The target is L-2-amino-thiazoline-4-carboxylic acid hydrolase from a Candidatus Helarchaeota archaeon, possibly just one domain of it. The site is a largely helical surface with an adjoining loop, and the binder is a 71-residue minibinder.

Target sequence: MIPREKLHKERSQSLLVAMIYVEIYSQMQQKYDLETAAEKLKNFGRNIAKSYYQYYKPSKSSISETIRELALKIGAIKKLKLRRVDDGFTLTSTDCPLCVEDFEVEGQGPAYCYPICGILEEYLNLIFKDNPRKFRYKEAIGRVVKSKSCGADMCEYHYRLVEK

Starting binder: MSKFKKYAKKNGLSLKEFLEEIVKAFKKKGLTDENLIEILDILMDSDEILAHFPDDAEEVFNKVKKKLAKR

All structures here are computer models, and every effect on binding is predicted from them, not measured. Each trial mutates the reference, meaning the best binder so far. The first reference is the starting design, which has no reliable modelled position on the target.

What does Glu48Arg, in the binder's fourth helix, do? Predicted binding is essentially unchanged. The mutation turns a negative charge positive, but neither version settles into a dependable pose, so there are no contacts to compare. The starting design remains the reference.

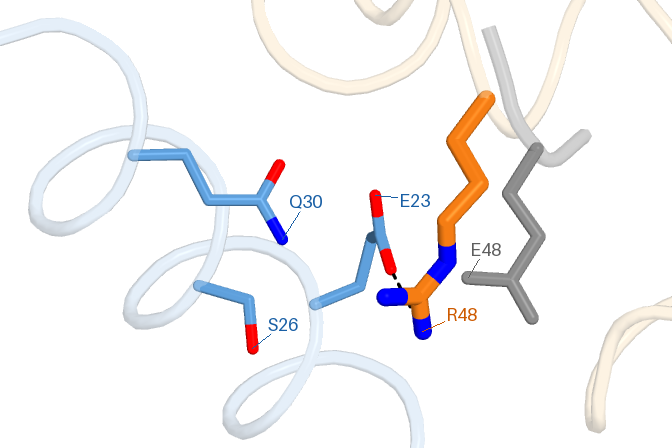
Glu48Arg with target Glu23, Ser26 and Gln30; in all close-ups the old side chain is gray, the new one orange and the target's residues blue. In every panel, a dashed line is a polar contact in that particular model; the text counts only contacts that most of the models share.

How does the binder fare with Glu17Thr and Phe26Tyr in its second helix, plus Glu38Asn and Leu43Trp in its third? The set is predicted to impair binding and is dropped. It removes negative charge and enlarges two hydrophobic side chains, but with placement uncertain before and after, contacts cannot explain the decline.

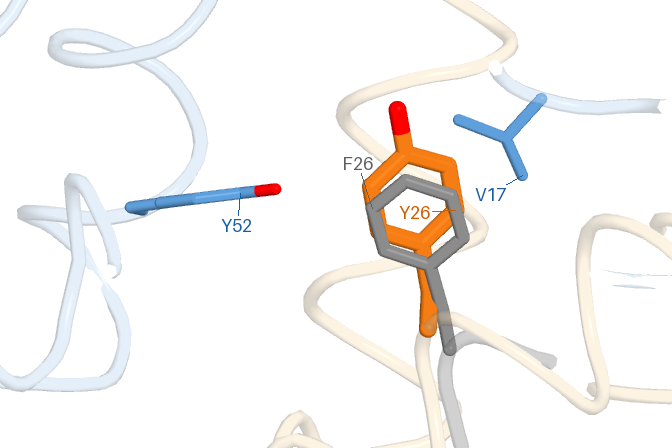
Phe26Tyr with target Val17 and Tyr52.

What follows from Asn35Asp in the third helix? It is predicted to stabilize the complex and becomes the reference. The binder now takes up a well-defined pose, in which Asp35 rests against target Phe44 and Asn47 and hydrogen-bonds to Asn47. Aspartate is about the size of asparagine but charged, and it may be a better acceptor for that target amide.

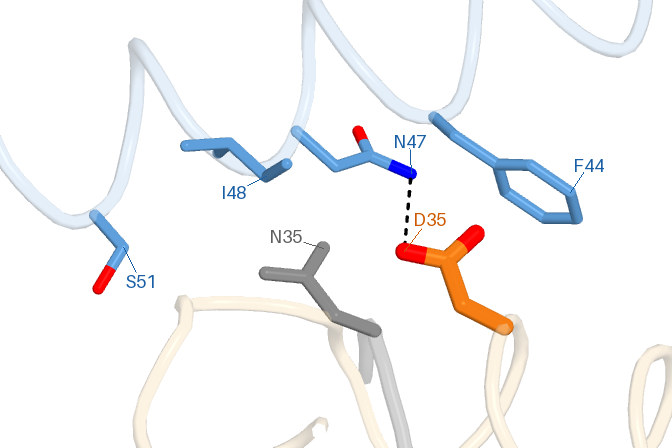
Asn35Asp with target Phe44, Asn47, Ile48 and Ser51.

What is the effect of Gly30Ser, in the loop after the second helix? Predicted binding is sharply reduced, and the reference stays. Gly30 grazes target Asn47, Ile48 and Ser51, whereas the serine variant cannot be placed reliably. Glycine permits backbone angles that other residues resist, so a side chain may strain this turn or crowd the target.

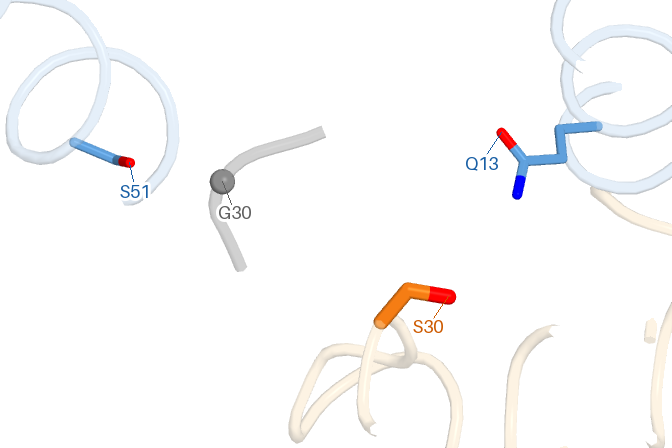
Gly30Ser with target Gln13 and Ser51.

And Asp35Glu, in the third helix? This is predicted to destabilize the complex greatly, so Asp35 is retained. The defined pose, with its contacts to target Phe44 and Asn47, disappears. Glutamate keeps the charge but is one carbon longer, which suggests that reach matters as well as charge.

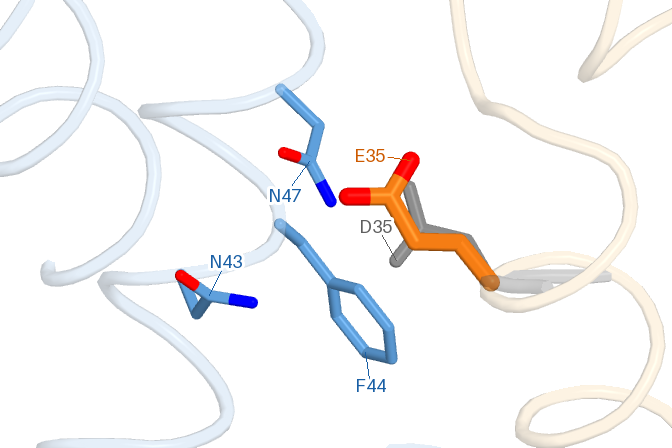
Asp35Glu with target Asn43, Phe44 and Asn47.

What happens with Lys29Gln, at the end of the second helix? Predicted binding is improved, making this the new reference. Lys29 lies against target Val17 and makes a backbone hydrogen bond to Tyr52, while Gln29 only brushes target Tyr21, Ile48 and Tyr52. Meanwhile, binder Phe26 shifts from target Ile24 to Tyr21, and binder Asp45 leaves target Lys31. The gain may come from better seating of Phe26, or from removing a charge beside hydrophobic residues.

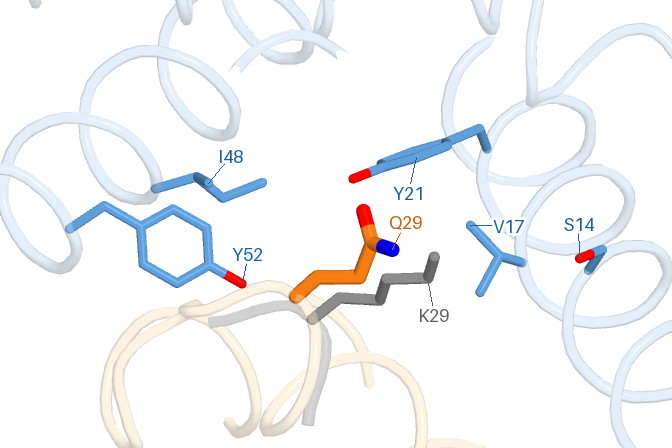
Lys29Gln with target Val17, Tyr21, Ile48 and Tyr52.

How do Glu21Asp in the second helix, Gly30Asn in the following loop and Ile42Asn in the third helix act together? They are predicted to impair binding severely and are discarded. In the reference, Glu21 skims target Lys9, Gln13 and Leu16, the Gly30 backbone hydrogen-bonds to target Ser51, and Ile42 nestles against target Ile24, Gln27 and Met28. The variant has no dependable pose. A polar amide seems ill suited to the largely greasy surroundings of position 42, though losing the glycine could also be responsible.

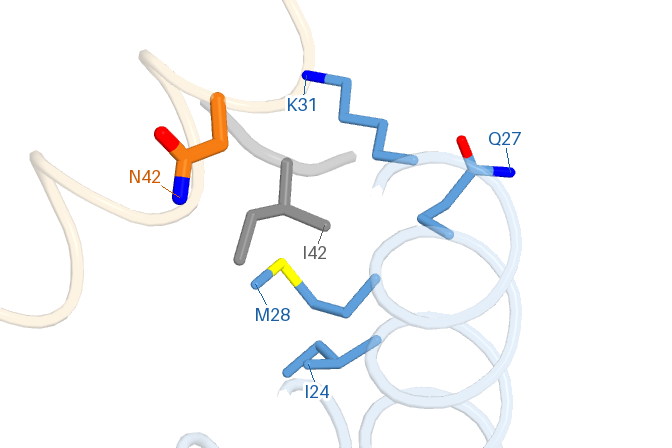
Ile42Asn with target Ile24, Gln27, Met28 and Lys31.

What about Asn11Val, Phe26His, Leu31Ala and Leu43Ala, spread from the first helix to the third? Predicted binding falls steeply, and none is kept. Asn11 has only slight contact with target Ser12, but Phe26 covers target Val17, Ile20 and Tyr21, Leu31 meets target Phe44 and Ile48, and Leu43 meets target Ile20 and Glu23. Stripping away so much hydrophobic surface plausibly explains why the pose becomes uncertain, although no single mutation can be blamed.

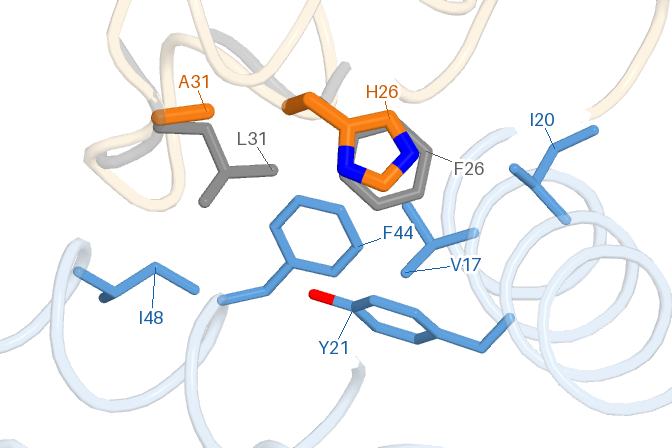
Phe26His and Leu31Ala with target Val17, Ile20, Tyr21, Phe44 and Ile48.

What results from Lys28Asn and Gln29Phe in the second helix, Glu38Lys in the third and Glu48Met in the fourth? The combination is predicted to destabilize the complex strongly, leaving the reference in place. No clear pose survives. Lys28 and Gln29 make only light contacts, including with target Tyr52, but Glu38 forms a salt bridge with target Lys40, which a lysine would turn into repulsion. Methionine would remove the like-charge pairing of Glu48 with target Glu23, yet any benefit is hidden in this group.

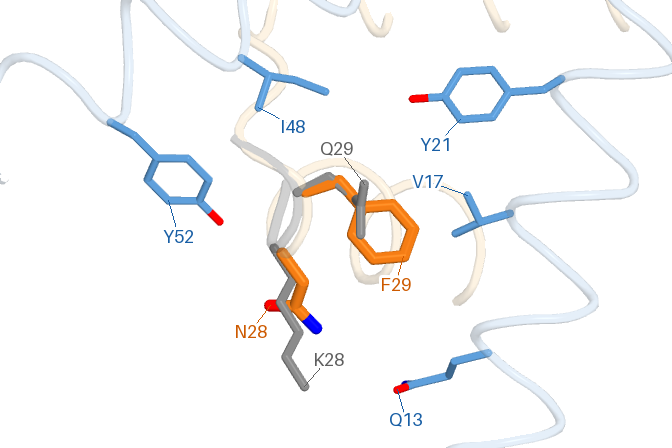
Gln29Phe and Lys28Asn with target Gln13, Val17, Tyr21, Ile48 and Tyr52.

What does Phe26Lys do on its own, in the second helix? Predicted binding is greatly reduced, so phenylalanine stays. Its ring lies on target Val17, Ile20 and Tyr21, while the lysine variant finds no convincing position. A flexible, charged chain is probably a poor substitute on this hydrophobic patch.

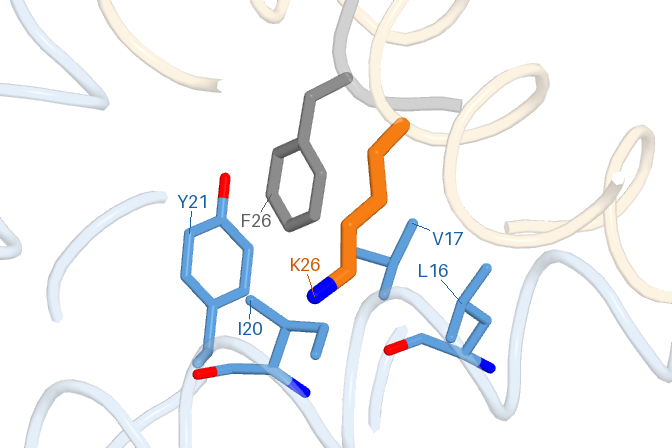
Phe26Lys with target Leu16, Val17, Ile20 and Tyr21.

And the opposite charge, Phe26Glu? It too is predicted to impair binding heavily and is rejected. The ring's contacts are gone, along with the defined pose. Since both charges fare badly, the likely problem is replacing a broad nonpolar surface with a group that prefers water.

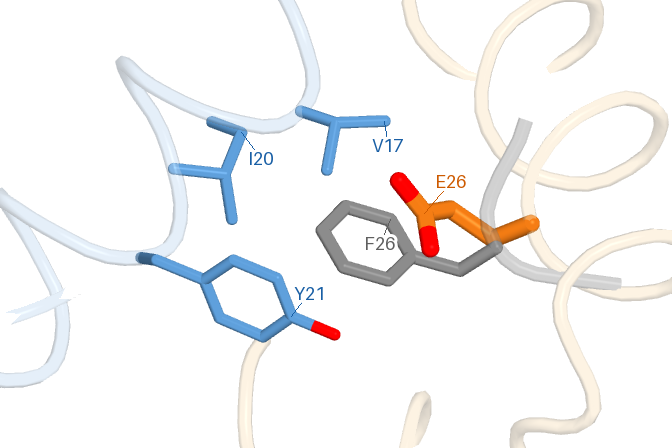
Phe26Glu with target Val17, Ile20 and Tyr21.

How does Glu21Ala, in the second helix, affect the complex? It is predicted to destabilize it substantially, and the reference is unchanged. Glu21 lightly touches target Lys9, Gln13 and Leu16, whereas alanine reaches only Leu16. Binder Phe26 also slips from target Tyr21 back to Ile24, and binder Gly30 loses its hydrogen bond to target Ser51. That wider shift may matter more than the faint contacts lost at position 21.

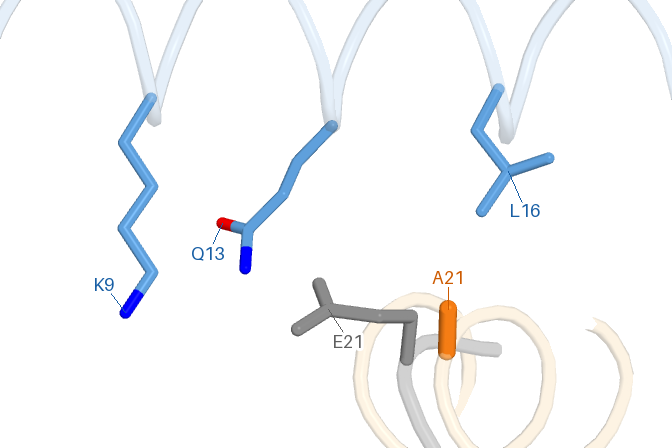
Glu21Ala with target Lys9, Gln13 and Leu16.

What comes of Phe4Val, Phe18Met and Glu38Gln, one in each of the first three helices? Predicted binding is much reduced, and the set is abandoned. In the reference, Phe4 sits against target Met19, Ile20 and Glu23, Phe18 against target Leu16, and Glu38 pairs with target Lys40. The variant, which cannot be placed with confidence, gives up both rings and the charge, and any of these losses could contribute.

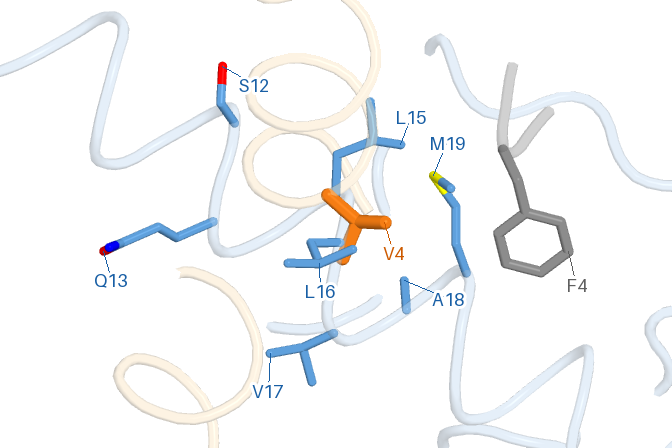
Phe4Val with target Leu15, Leu16, Val17 and Met19.

What is the outcome of Lys3Ser, Phe4Ile and Asn11Tyr in the first helix, with Glu48Lys in the fourth? Together they are predicted to improve binding, and all enter the reference. Lys48 forms a salt bridge with target Glu23, replacing a like-charge pairing. Ser3 keeps the lysine's contact with target Met19, trades Val105 for Phe103 and hydrogen-bonds to the backbone of target Glu104. Tyr11 hydrogen-bonds to target Ser12, which asparagine only grazed, and binder Glu38 gains contact with target Phe44. Ile4 retains only target Glu23 among the phenylalanine's partners. The new polar pairings are a plausible source of the gain, but none is tested alone.

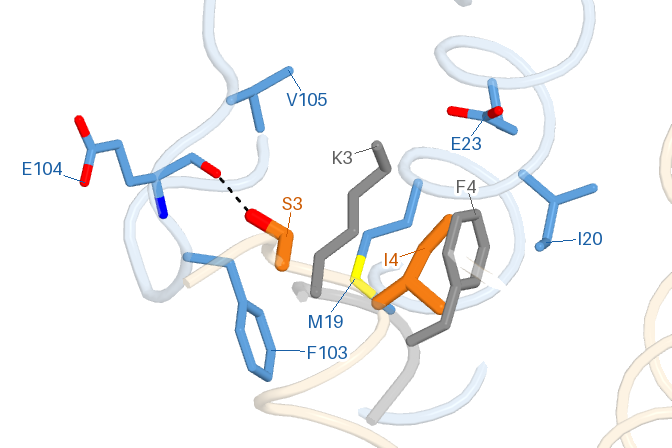
Lys3Ser and Phe4Ile with target Met19, Ile20, Glu23, Phe103, Glu104 and Val105.

What does Phe18Ile do in the second helix? Predicted binding is reduced, so Phe18 remains. The ring leans on target Leu16, whereas isoleucine makes no consistent contact. Binder Ile4 picks up target Ile20, but binder Tyr7 loses its hydrogen bond to target Ser12, and binder Ser46 and Lys48 lose their hold on target Glu23. Isoleucine is hydrophobic too, but apparently lacks the necessary reach or shape.

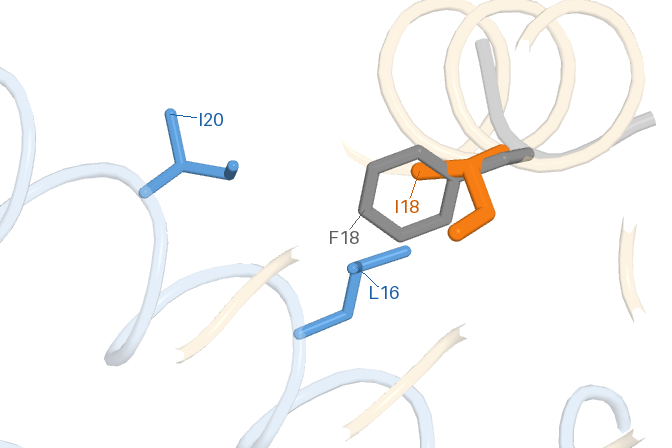
Phe18Ile with target Leu16 and Ile20.

How does the binder respond to Phe26Tyr in the second helix, with Asp35Ser and Ile39Val in the third? The trio is predicted to destabilize the complex severely and is not adopted. It adds a hydroxyl at the patch formed by target Val17, Ile20 and Tyr21, removes the carboxylate beside target Asn47, and trims a side chain resting on target Ile24 and Phe44. The pose becomes unreliable, and these modest changes cannot be judged separately.

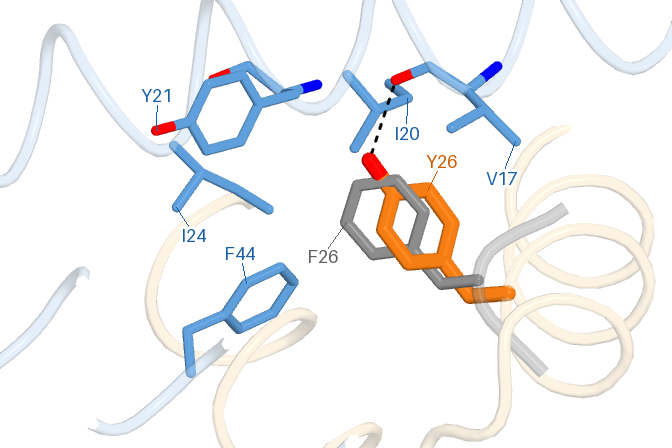
Phe26Tyr with target Val17, Ile20, Tyr21, Ile24 and Phe44.

What about Tyr7Phe in the first helix, Phe18Met and Phe26Val in the second, and Glu38Ile in the third? Predicted binding drops sharply, and the reference stands. Tyr7 lies on target Leu16 and Met19 and hydrogen-bonds to Ser12, a bond that phenylalanine's side chain cannot make. The rings at 18 and 26 also go, as does the glutamate beside target Phe44. With no trustworthy pose left, the result suggests that hydrophobicity alone is insufficient.

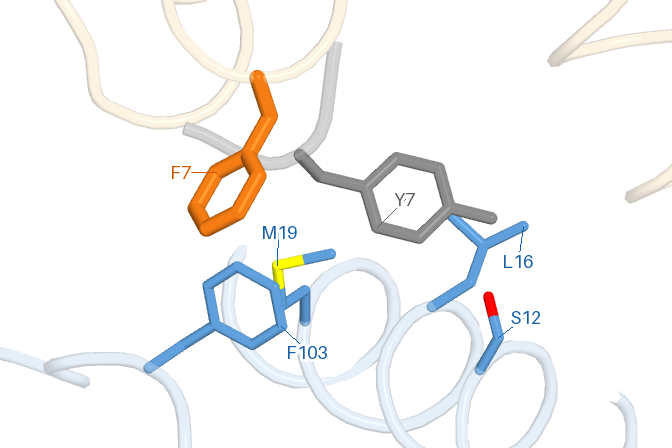
Tyr7Phe with target Ser12, Leu16, Met19 and Phe103.

What happens when Glu21Ala is combined with His52Ile in the fourth helix and Phe53Tyr just beyond it? The group is predicted to stabilize the complex and becomes the reference. Position 21 just brushes target Leu16 before and after, and positions 52 and 53 have no lasting target contact in either version. Binder Tyr7 gains a hydrogen bond to the backbone of target Ser12, but the contacts otherwise explain little. Glu21Ala alone fared badly in an earlier reference, so its effect may depend on the surrounding sequence.

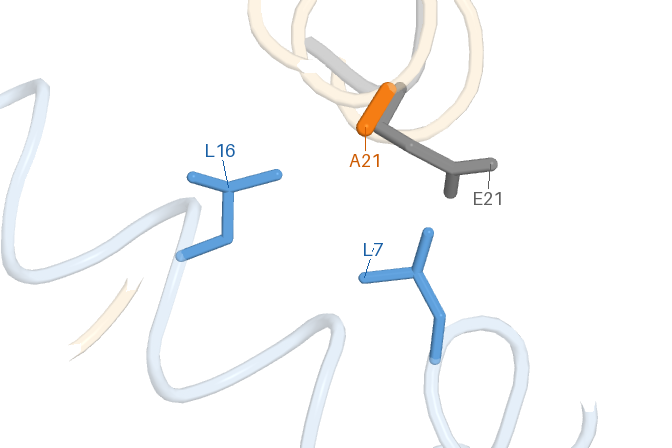
Glu21Ala with target Leu7 and Leu16.

What does Phe26Lys do in this background? It is predicted to impair binding greatly and is set aside. A pose persists, but lysine only skims target Val17, Ile20, Tyr21 and Ile24. Although binder Leu43 gains target Ile24, binder Phe18 leaves target Leu16, and binder Tyr7 and Gly30 lose their hydrogen bonds to target Ser12 and Ser51. The ring seems to help seat the whole interface.

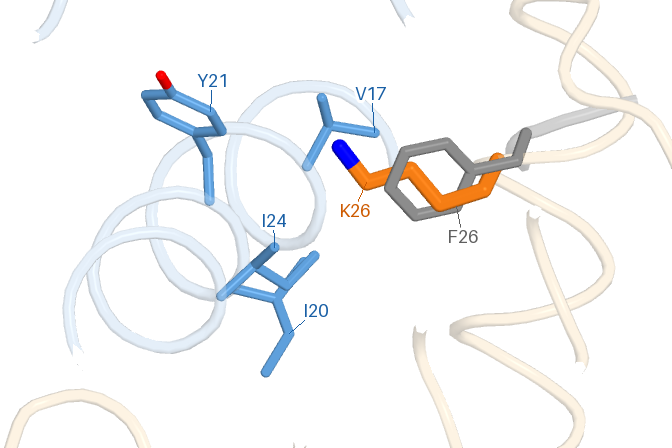
Phe26Lys with target Val17, Ile20, Tyr21 and Ile24.

The best design overall carries Lys3Ser, Phe4Ile, Asn11Tyr, Glu21Ala, Lys29Gln, Asn35Asp, Glu48Lys, His52Ile and Phe53Tyr. Its modelled interface is well defined, and its predicted binding is far better than that of the starting design.

Final binder: MSSIKKYAKKYGLSLKEFLEAIVKAFKKQGLTDEDLIEILDILMDSDKILAIYPDDAEEVFNKVKKKLAKR

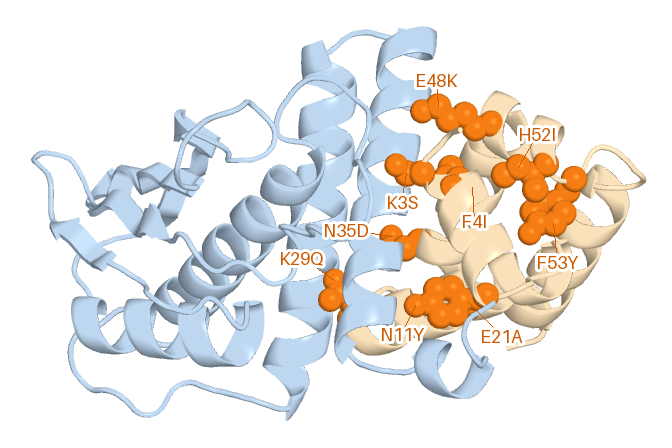
The final complex, with the target pale blue, the binder pale orange and side chains that differ from the start shown as orange spheres.

The predictions favor a binder that covers this target's hydrophobic helical surface with large nonpolar side chains. Single mutations support Phe26 on target Val17, Ile20 and Tyr21, and Phe18 on target Leu16. Binder Tyr7, Leu31, Ile39, Ile42 and Leu43 extend the coverage across target Met19, Ile20, Ile24, Met28, Phe44 and Ile48, though they are tested only in groups.

Around that core, the predictions favor a short carboxylate at binder position 35 for target Asn47, glycine at 30 beside target Ser51, and glutamine over lysine at 29. With less direct support, they favor Glu38 opposite target Lys40, Lys48 opposite target Glu23 and Glu106, and hydrogen bonds from binder Ser3 to the target's Glu104 backbone and from Tyr7 and Tyr11 to target Ser12. They disfavor either charge at binder position 26, isoleucine at 18, a side chain at 30, a longer acid at 35, and combinations that strip away hydrophobic packing or set lysine against target Lys40.